Side-chain requirements for a nanobody against a Ryanbacteria carbonic anhydrase

The target was a carbonic anhydrase from Candidatus Ryanbacteria, possibly one domain of the protein: MNPDASLIKFNKAEFLSGKQIIALETAKDHYHADAAVVWCFDDRFSSALSVFLETKQIKRKDLVCIAGGLKTLASPDNENDRTFVLGQILASIALHHTPTVYLMVHSDCGKYGGLQTFGNDENAELRHYQLEAKRAVDFLTANLEASIKIEPVFVDFTGVWKI

The starting binder was a nanobody of 122 residues: QVQLAESGGGLVQAGGSLRLSCAASGRTDDIYSMGWFRQAPGKERDFVAGIKVKSGSTYYADSVKGRFTITRDNYKNTLYLQMDSLKPEDTAVYYCKGLLFDLRSVRVEDVWGQGTLVTVSS

Predicted complex (target, then binder):
């Protein structure tokens, strides 16, 4: 019998009444982020996100993955949504010393009503997204330190574009 | 809790100047940025100028660049808007806004003053 019960080791399997589903070793070190990334949750563009991060050499990111991407900063349905996303960006900067914010909008975005809402005119959709990107950049410029780089991107079915 | 109180509004002739003040009180350490907004009758509230508290960096709406200057007195916790070369279209209620950021809760909150009326006559 162990006389020192105060040294009883805590075991996650006993607390969780189950077993580890996936064994994965994760580093405990805190990090400095290379960027905060505001991206749309449309899964057609999840591979584009991965390629974008690799191409830009973004090793550590703080991801804000939401319907419509930059729409919430440009033309939200509710002002509380705008300030919620701003709070995520500010926290990334404060906690992880993030120097750059990427903002994404994409072709045929359901939050904008899809391409059909633009009469299936890709040029009309892109012109609207140029205005939306400017609105989002202007909002962040007014609210972030001048040292923070803000870069909007447009994603279509052929890749990622400067916008 | 942060309270903002504007002052300095009034009636002025076109081409004239005014200086608006906004005194901040309460837990002012949470203020991340401050700014001025204005609302003309029947219009939406428009951004005028902003200042980041830590860096002192400023940003202006295109309609006021070169005419308006935003500054902040750190000792008095007071925000100023110097308005020069005033035009009738500058007539509006001017609001002071503080943007508060609390890192622990990851919460952003806007705090607004009650507004001060600026009237620019022809």
């Amino acid at each position: 019998m162990n006389p020192d019960a105060s040294l009883i080791k805590f075991n996650k399997a006993e607390f969780l009444s189950g077993k580890q589903i996936i064994a994965l070793e994760t580093a405990k070190d805190h990090y400095h982020a290379d960027a905060a990334v505001v991206w749309c949750f449309d899964d057609r563009f999840s591979s584009a996100l991965s390629v974008f991060l690799e191409t830009k050499q973004i090793k550590r990111k703080d991801l804000v993955c939401i319907a419509g991407g930059l729409k919430t900063l440009a033309s939200p349905d509710n002002e509380n949504d705008r300030t919620f996303v701003l709070g995520q960006i500010l926290a990334s900067i404060a906690l992880h010393h993030t120097p750059t914010v990427y903002l994404m909008v994409h072709s045929d975005c359901g939050k904008y009503g899809g391409l059909q809402t633009f009469g299936n005119d890709e040029n009309a959709e892109l012109r609207h997204y140029q205005l939306e990107a400017k609105r989002a950049v202007d909002f962040l410029t007014a609210n972030l330190e001048a040292s923070i780089k803000i870069e909007p991107v447009f994603v279509d079915f052929t890749g990622v574009w400067k916008i | 809790q942060v309270q903002l109180a504007e002052s300095g509004g009034g009636l002025v002739q076109a081409g004239g100047s005014l200086r608006l003040s906004c005194a901040a009180s309460g837990r002012t350490d949470d203020i991340y940025s401050m700014g001025w907004f204005r609302q003309a009758p029947g219009k939406e509230r428009d951004f005028v100028a902003g200042i980041k508290v830590k860096s002192g960096s400023t940003y202006y709406a295109d309609s006021v660049k070169g005419r308006f200057t935003i500054t902040r007195d750190n000792y008095k916790n007071t925000l100023y808007l110097q308005m020069d070369s005033l035009k009738p279209e500058d007539t509006a209620v001017y609001y002071c806004k503080g943007l508060l950021f609390d890192l622990r809760s990851v919460r952003v909150e806007d705090v607004w003053g009650q507004g001060t009326l600026v009237t620019v006559s022809s």

The site on the target comprised a helical stretch from Thr83 to Leu95, a second from Phe139 to Asn143, and the loop from Leu144 to Ser147. At the outset, the nanobody's CDR3 lay against the first stretch through Phe101, Leu103, Val106 and Val108, joined by Tyr32 of CDR1, while CDR2 met the second stretch and the loop. Numbering runs sequentially along each chain, without an antibody scheme. All structures and binding effects described here were computed, and none was measured. Each step made substitutions in the binder and was compared with the incumbent, the best design up to that point.

The first step combined Ser33Gly in CDR1 with Ser57Asp and Tyr59Met in CDR2, and the model found the result far more likely to bind. Met59 kept the tyrosine's contact with target Ala142 but not with Thr141. Removing the side chain at 33 cost only a marginal contact with target Asn143, and neighbouring Tyr32 now packed against that asparagine and hydrogen-bonded to it. Asp57 brought a like charge close to target Glu145, normally a liability. No single substitution could be credited, and all three passed into the new incumbent.

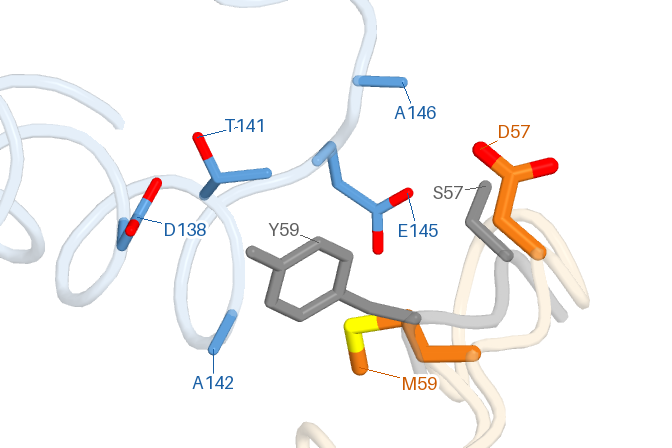
Tyr59Met and Ser57Asp near target Thr141, Ala142 and Glu145, with old side chains in gray, new ones in orange and target residues in blue. In every panel, a dashed line is a polar contact in that particular model; some don't hold up in repeat predictions, and the text doesn't count them.

Phe101Tyr and Val108Tyr, both in CDR3, made predicted binding far less likely. Phe101 had rested on target Gly87, Leu90 and Ala91, and Val108 on Thr83 and Leu86. The variant could not be placed reliably. An added hydroxyl or a much bulkier side chain may have been hard to accommodate against this largely nonpolar helix.

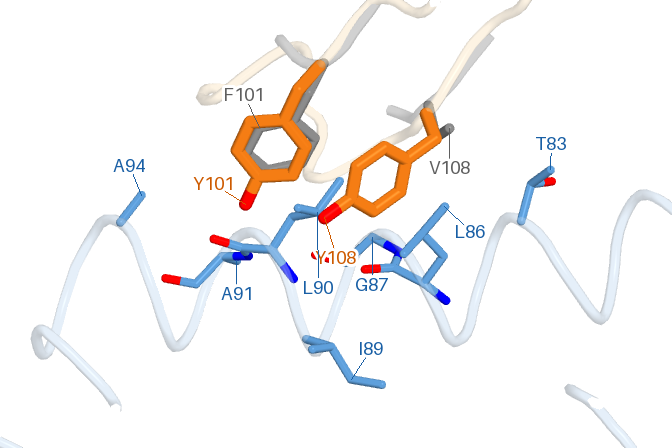
Val108Tyr and Phe101Tyr, laid onto the earlier design's pose, beside target Thr83, Leu86, Leu90 and Ala91.

Pairing Tyr32Lys with Lys54Trp in CDR2 also left the design far less likely to bind, by the model. The position of the binder became uncertain. Tyr32 had engaged target Leu90 and Asn143, whereas Lys54 had only grazed Glu145, so the tyrosine seemed the greater loss.

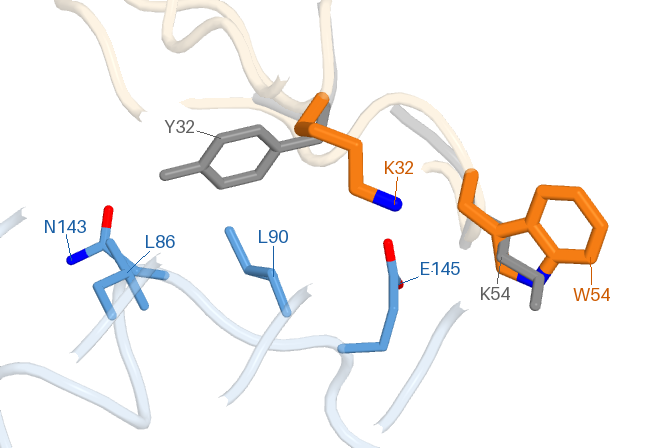
Tyr32Lys and Lys54Trp with target Leu90, Asn143 and Glu145.

The next step made Tyr32Arg alone, and the modelled likelihood of binding fell sharply. The arginine found no lasting contact to replace the tyrosine's packing and hydrogen bond. In this incumbent, the ring apparently helped to link the two helical stretches of the site.

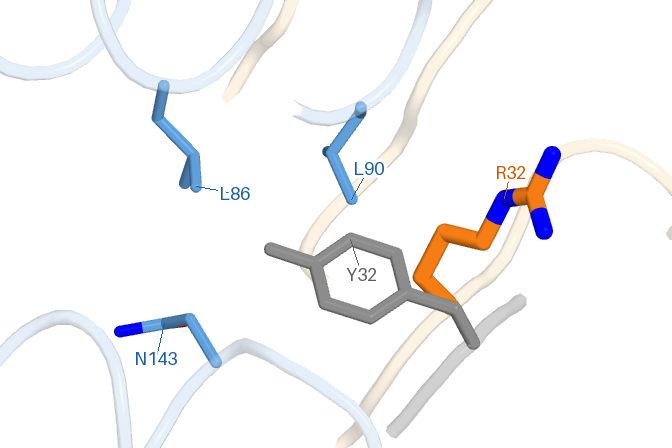
Tyr32Arg beside target Leu86, Leu90 and Asn143.

With Tyr32Gly and Ser55Arg, the model again judged binding far less likely. Glycine removed the ring altogether, and the CDR2 substitution replaced a serine that had hydrogen-bonded to target Glu145. No dependable complex emerged to show whether arginine could pair with that glutamate.

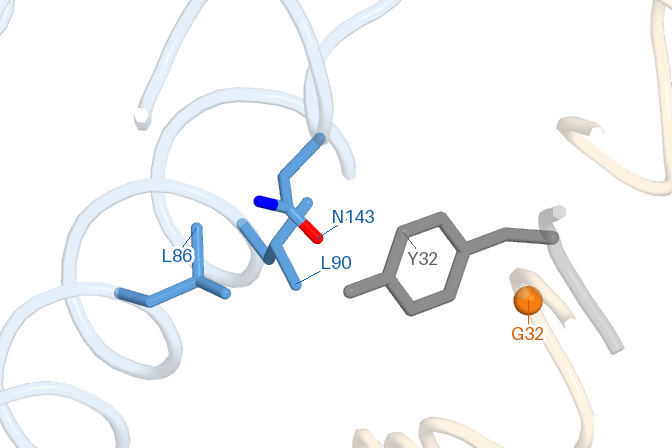
Tyr32Gly beside target Leu86, Leu90 and Asn143.

A variant carrying Leu103Ile and Asp110Leu in CDR3 was less likely to bind, according to the model. Isoleucine retained the leucine's contacts with target Ala91, Ala94 and Leu95, and Leu110 reached Thr83, where the aspartate had made no stable contact. Elsewhere, some packing was gained, but Tyr32 lost its hold on target Asn143 and binder Lys52 its hydrogen bond to the Thr141 backbone. These shifts did not identify which substitution was responsible.

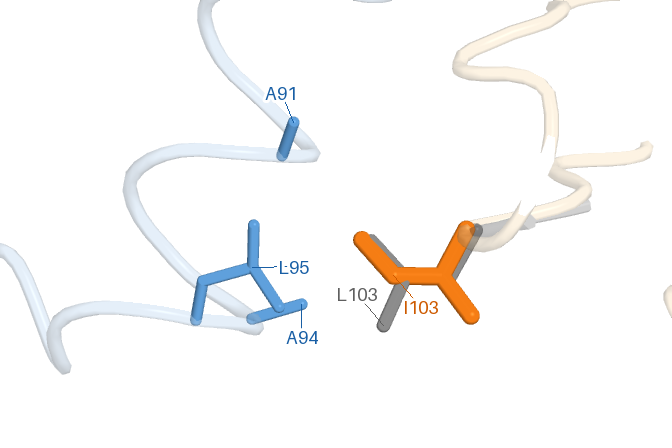
Leu103Ile against target Ala91, Ala94 and Leu95.

Val53Thr and Lys54Tyr in CDR2, together with Leu103Phe, produced a design predicted to be far less likely to bind. Its placement was unresolved. Val53 and Lys54 had scarcely met target Glu145, while Leu103 had been well packed, so crowding by the larger ring was a plausible but untested cause.

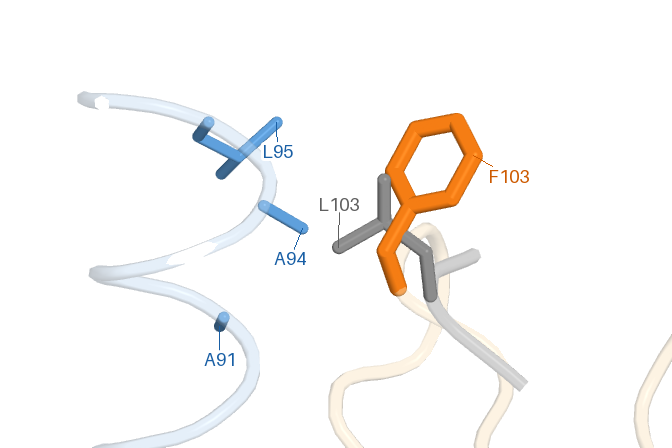
Leu103Phe against target Ala91, Ala94 and Leu95.

Lys97Arg and Asp110Phe, at the two ends of CDR3, made the design more likely to bind in the model. Neither original residue had held a contact. Arg97 hydrogen-bonded to target Asn143, and Phe110 packed against Thr83, Leu86, Phe139 and Asn143, spanning both helical stretches with a broad nonpolar face. The binder's framework residue Phe47 also reached target Ala142. These gains apparently outweighed the loss of the Tyr32 contacts with Asn143 and the Lys52 bond to Thr141, and the variant became the incumbent.

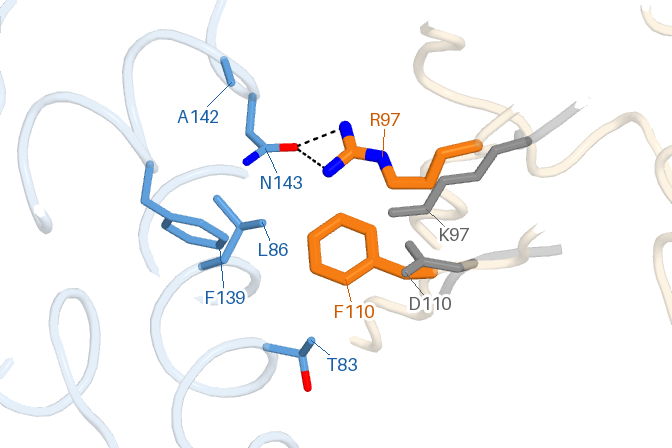
Asp110Phe and Lys97Arg with target Thr83, Leu86, Phe139 and Asn143.

On this background, Tyr32Lys lowered the predicted likelihood of binding. The tyrosine now packed only on target Leu90, and lysine failed to keep that contact or establish another, suggesting that covering the leucine still mattered.

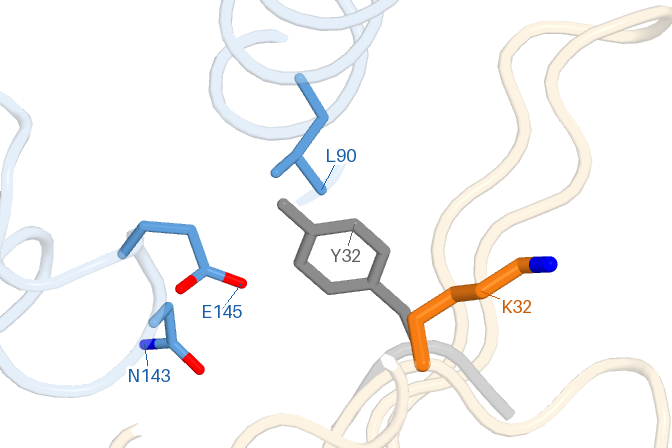
Tyr32Lys near target Leu90, Asn143 and Glu145.

The CDR2 substitution Lys52Ile was, by the model, more likely to bind. Lysine had packed against target Asn143, Leu144 and Glu145, whereas isoleucine touched only Glu145, so the contacts alone did not explain the gain. One possibility was that isoleucine avoided the cost of partly burying a charge that formed no salt bridge. The substitution was carried forward.

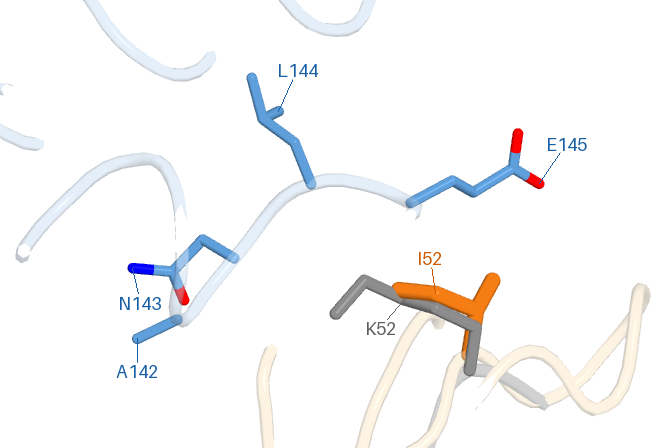
Lys52Ile beside target Asn143, Leu144 and Glu145.

Asp57Glu left the design about as likely to bind in the prediction. The longer side chain packed on target Glu145 and formed hydrogen bonds with Ser147 and the Ala146 backbone, where aspartate had only brushed the loop. It also put a negative charge near Glu145, which may have cancelled the benefit. Asp57 was retained.

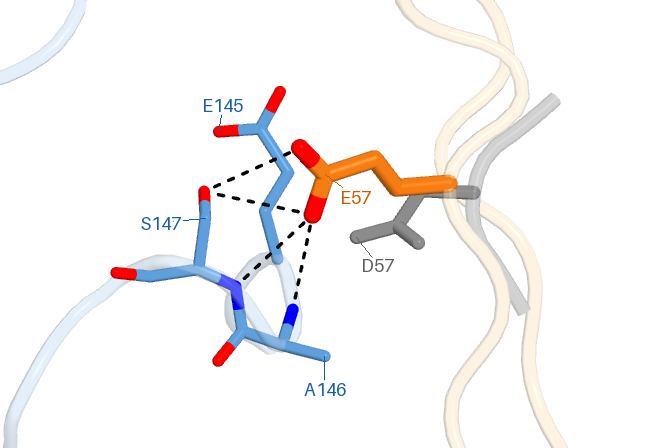
Asp57Glu beside target Glu145, Ala146 and Ser147.

The model registered essentially no change for Asp29Ser in CDR1. Neither residue made a persistent contact with the target, and the incumbent stood.

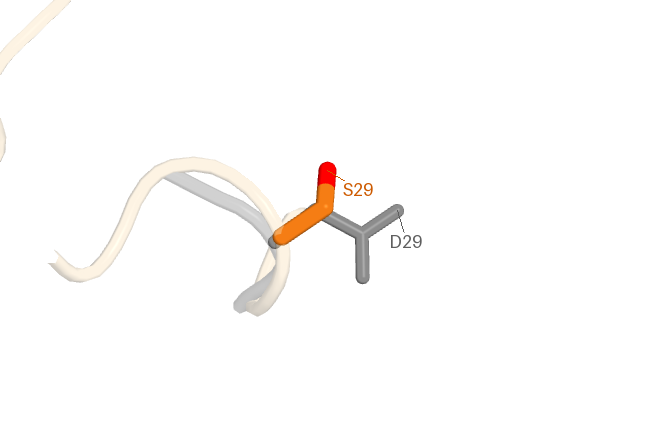
Asp29Ser, with no target residue close enough to be drawn.

The reversion Arg97Lys made binding less likely, by the model. Lysine preserved the charge but lost the hydrogen bond to target Asn143, and new CDR2 contacts with the target loop did not compensate. This step isolated a contribution from Arg97, probably owed to the reach and hydrogen-bonding geometry of its guanidinium group.

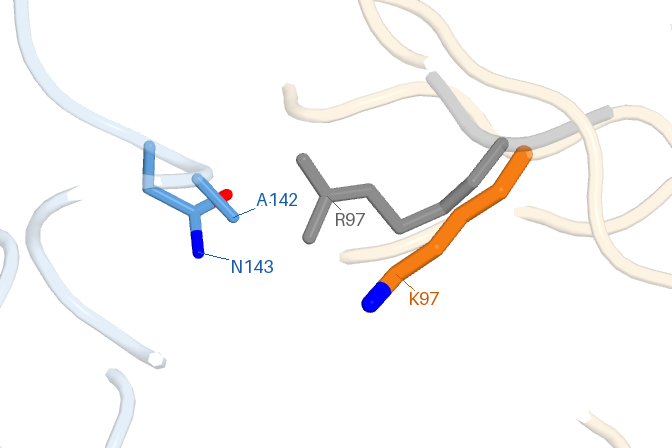
Arg97Lys near target Ala142 and Asn143.

Tyr32Arg, made in the current incumbent, was predicted to be about as likely to bind. This time the arginine kept the packing on target Leu90 and formed a salt bridge with Glu145, although binder Leu99 lost contact with Asn143. The contrast with the earlier step suggested that tolerance here depended on the surrounding residues, perhaps because Arg97 and Phe110 now engaged Asn143. Tyr32 remained in place.

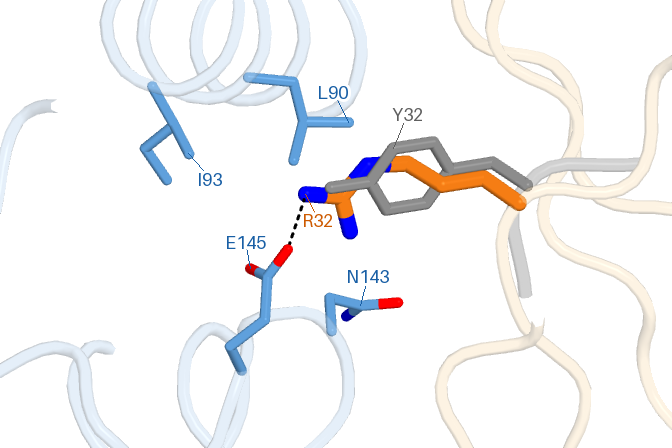
Tyr32Arg with target Leu90, Asn143 and Glu145.

After Phe101Lys, the model considered the design far less likely to bind. Lysine held none of the ring's contacts with target Gly87, Leu90 and Ala91, and nearby binder Leu103 came away from Ala91, Ala94 and Leu95. A charge on this nonpolar patch appeared to unseat that part of CDR3.

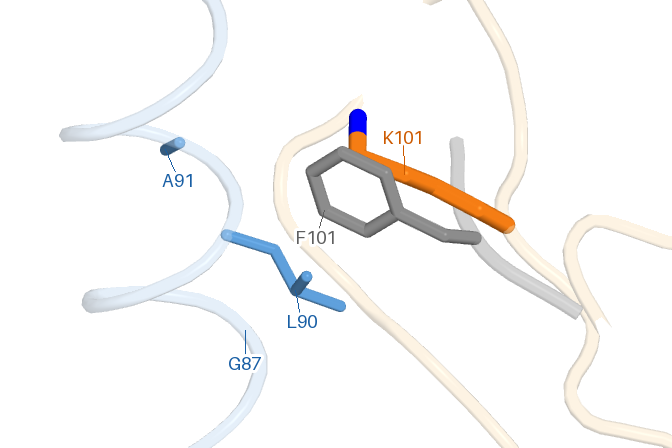
Phe101Lys beside target Gly87, Leu90 and Ala91.

Combining Tyr32Arg with the reversions Gly33Ser and Met59Tyr reduced the computed likelihood of binding. Arg32 formed its salt bridge, and both it and Ser33 hydrogen-bonded to target Asn143. Tyr59 bonded to target Asp138 and packed on Thr141 and Ala142, which methionine had touched only lightly. Binder Phe110, however, lost Leu86 and Asn143, so the added polar contacts may have come at the expense of more valuable packing.

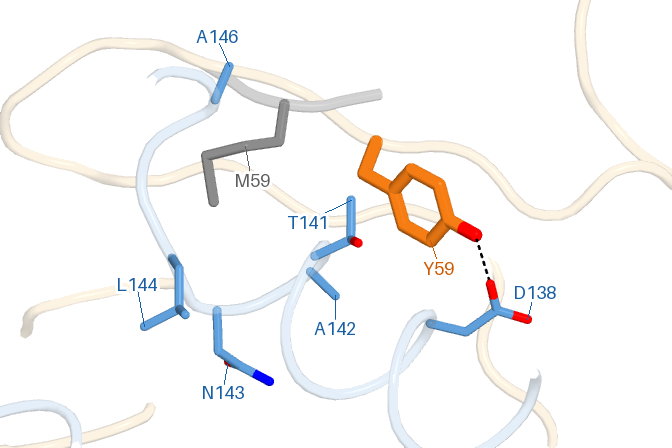
Met59Tyr near target Asp138, Thr141 and Ala142.

Phe101Met gave a design that the model rated less likely to bind. Methionine still packed on target Leu90 and Ala91 but no longer on Gly87. The decline was milder than with lysine, consistent with a need for a nonpolar side chain, ideally a flat ring that can lie over the surface a glycine leaves open.

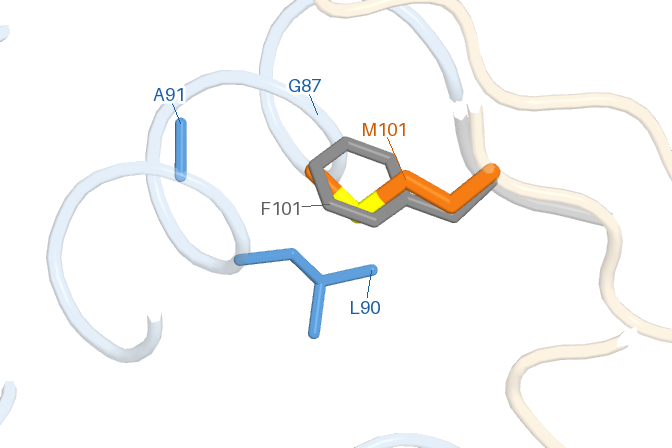
Phe101Met beside target Gly87, Leu90 and Ala91.

Tyr32Arg, Val53Trp and Met59Tyr together were less likely to bind, in the model's estimate. Arg32 paired with target Glu145 but left Leu90, and Trp53, like valine, made no sustained contact. Tyr59 again packed on target Thr141 and Ala142, and binder Phe110 again lost Leu86 and Asn143. That recurring loss cast suspicion on Tyr59, alone or with Arg32, although it was never tested singly.

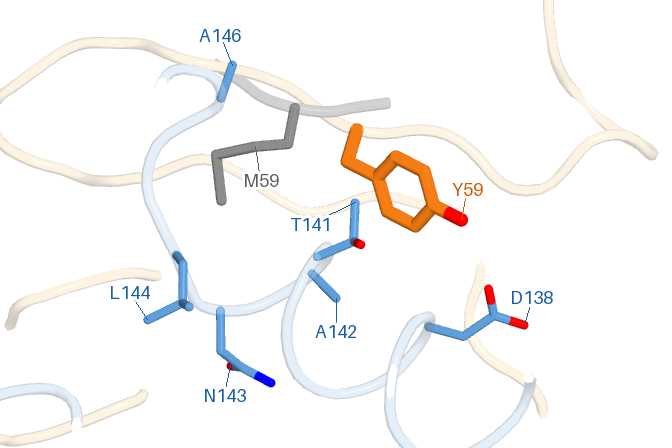
Met59Tyr beside target Thr141, Ala142 and Asn143.

The best design overall carried Ser33Gly, Lys52Ile, Ser57Asp, Tyr59Met, Lys97Arg and Asp110Phe. By the model it was far more likely to bind than the starting nanobody, and its interface was predicted with confidence. Its sequence was: QVQLAESGGGLVQAGGSLRLSCAASGRTDDIYGMGWFRQAPGKERDFVAGIIVKSGDTMYADSVKGRFTITRDNYKNTLYLQMDSLKPEDTAVYYCRGLLFDLRSVRVEFVWGQGTLVTVSS

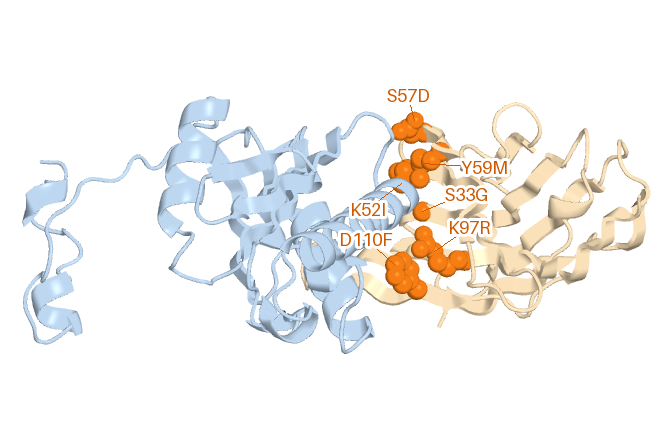
The final complex, with the target in pale blue, the binder in pale orange and the side chains that differ from the start as orange spheres.

For this target, the predictions favored nonpolar coverage of the helix from Thr83 to Leu95. Binder position 101 was best served by phenylalanine over target Gly87, Leu90 and Ala91, supported by Leu103, Val106 and Val108, while Phe110 bridged to target Phe139 and Asn143. Position 97 called for arginine to hydrogen-bond to Asn143, and position 52 preferred isoleucine to lysine. Position 32 needed a side chain able to cover target Leu90, which tyrosine did most consistently. Gly33, Asp57 and Met59 were favored as a group. The predictions argued against lysine at 32 or 101, against the combinations that enlarged residues already packed on the helix, and against gaining peripheral polar contacts at the cost of the packing made by Phe110.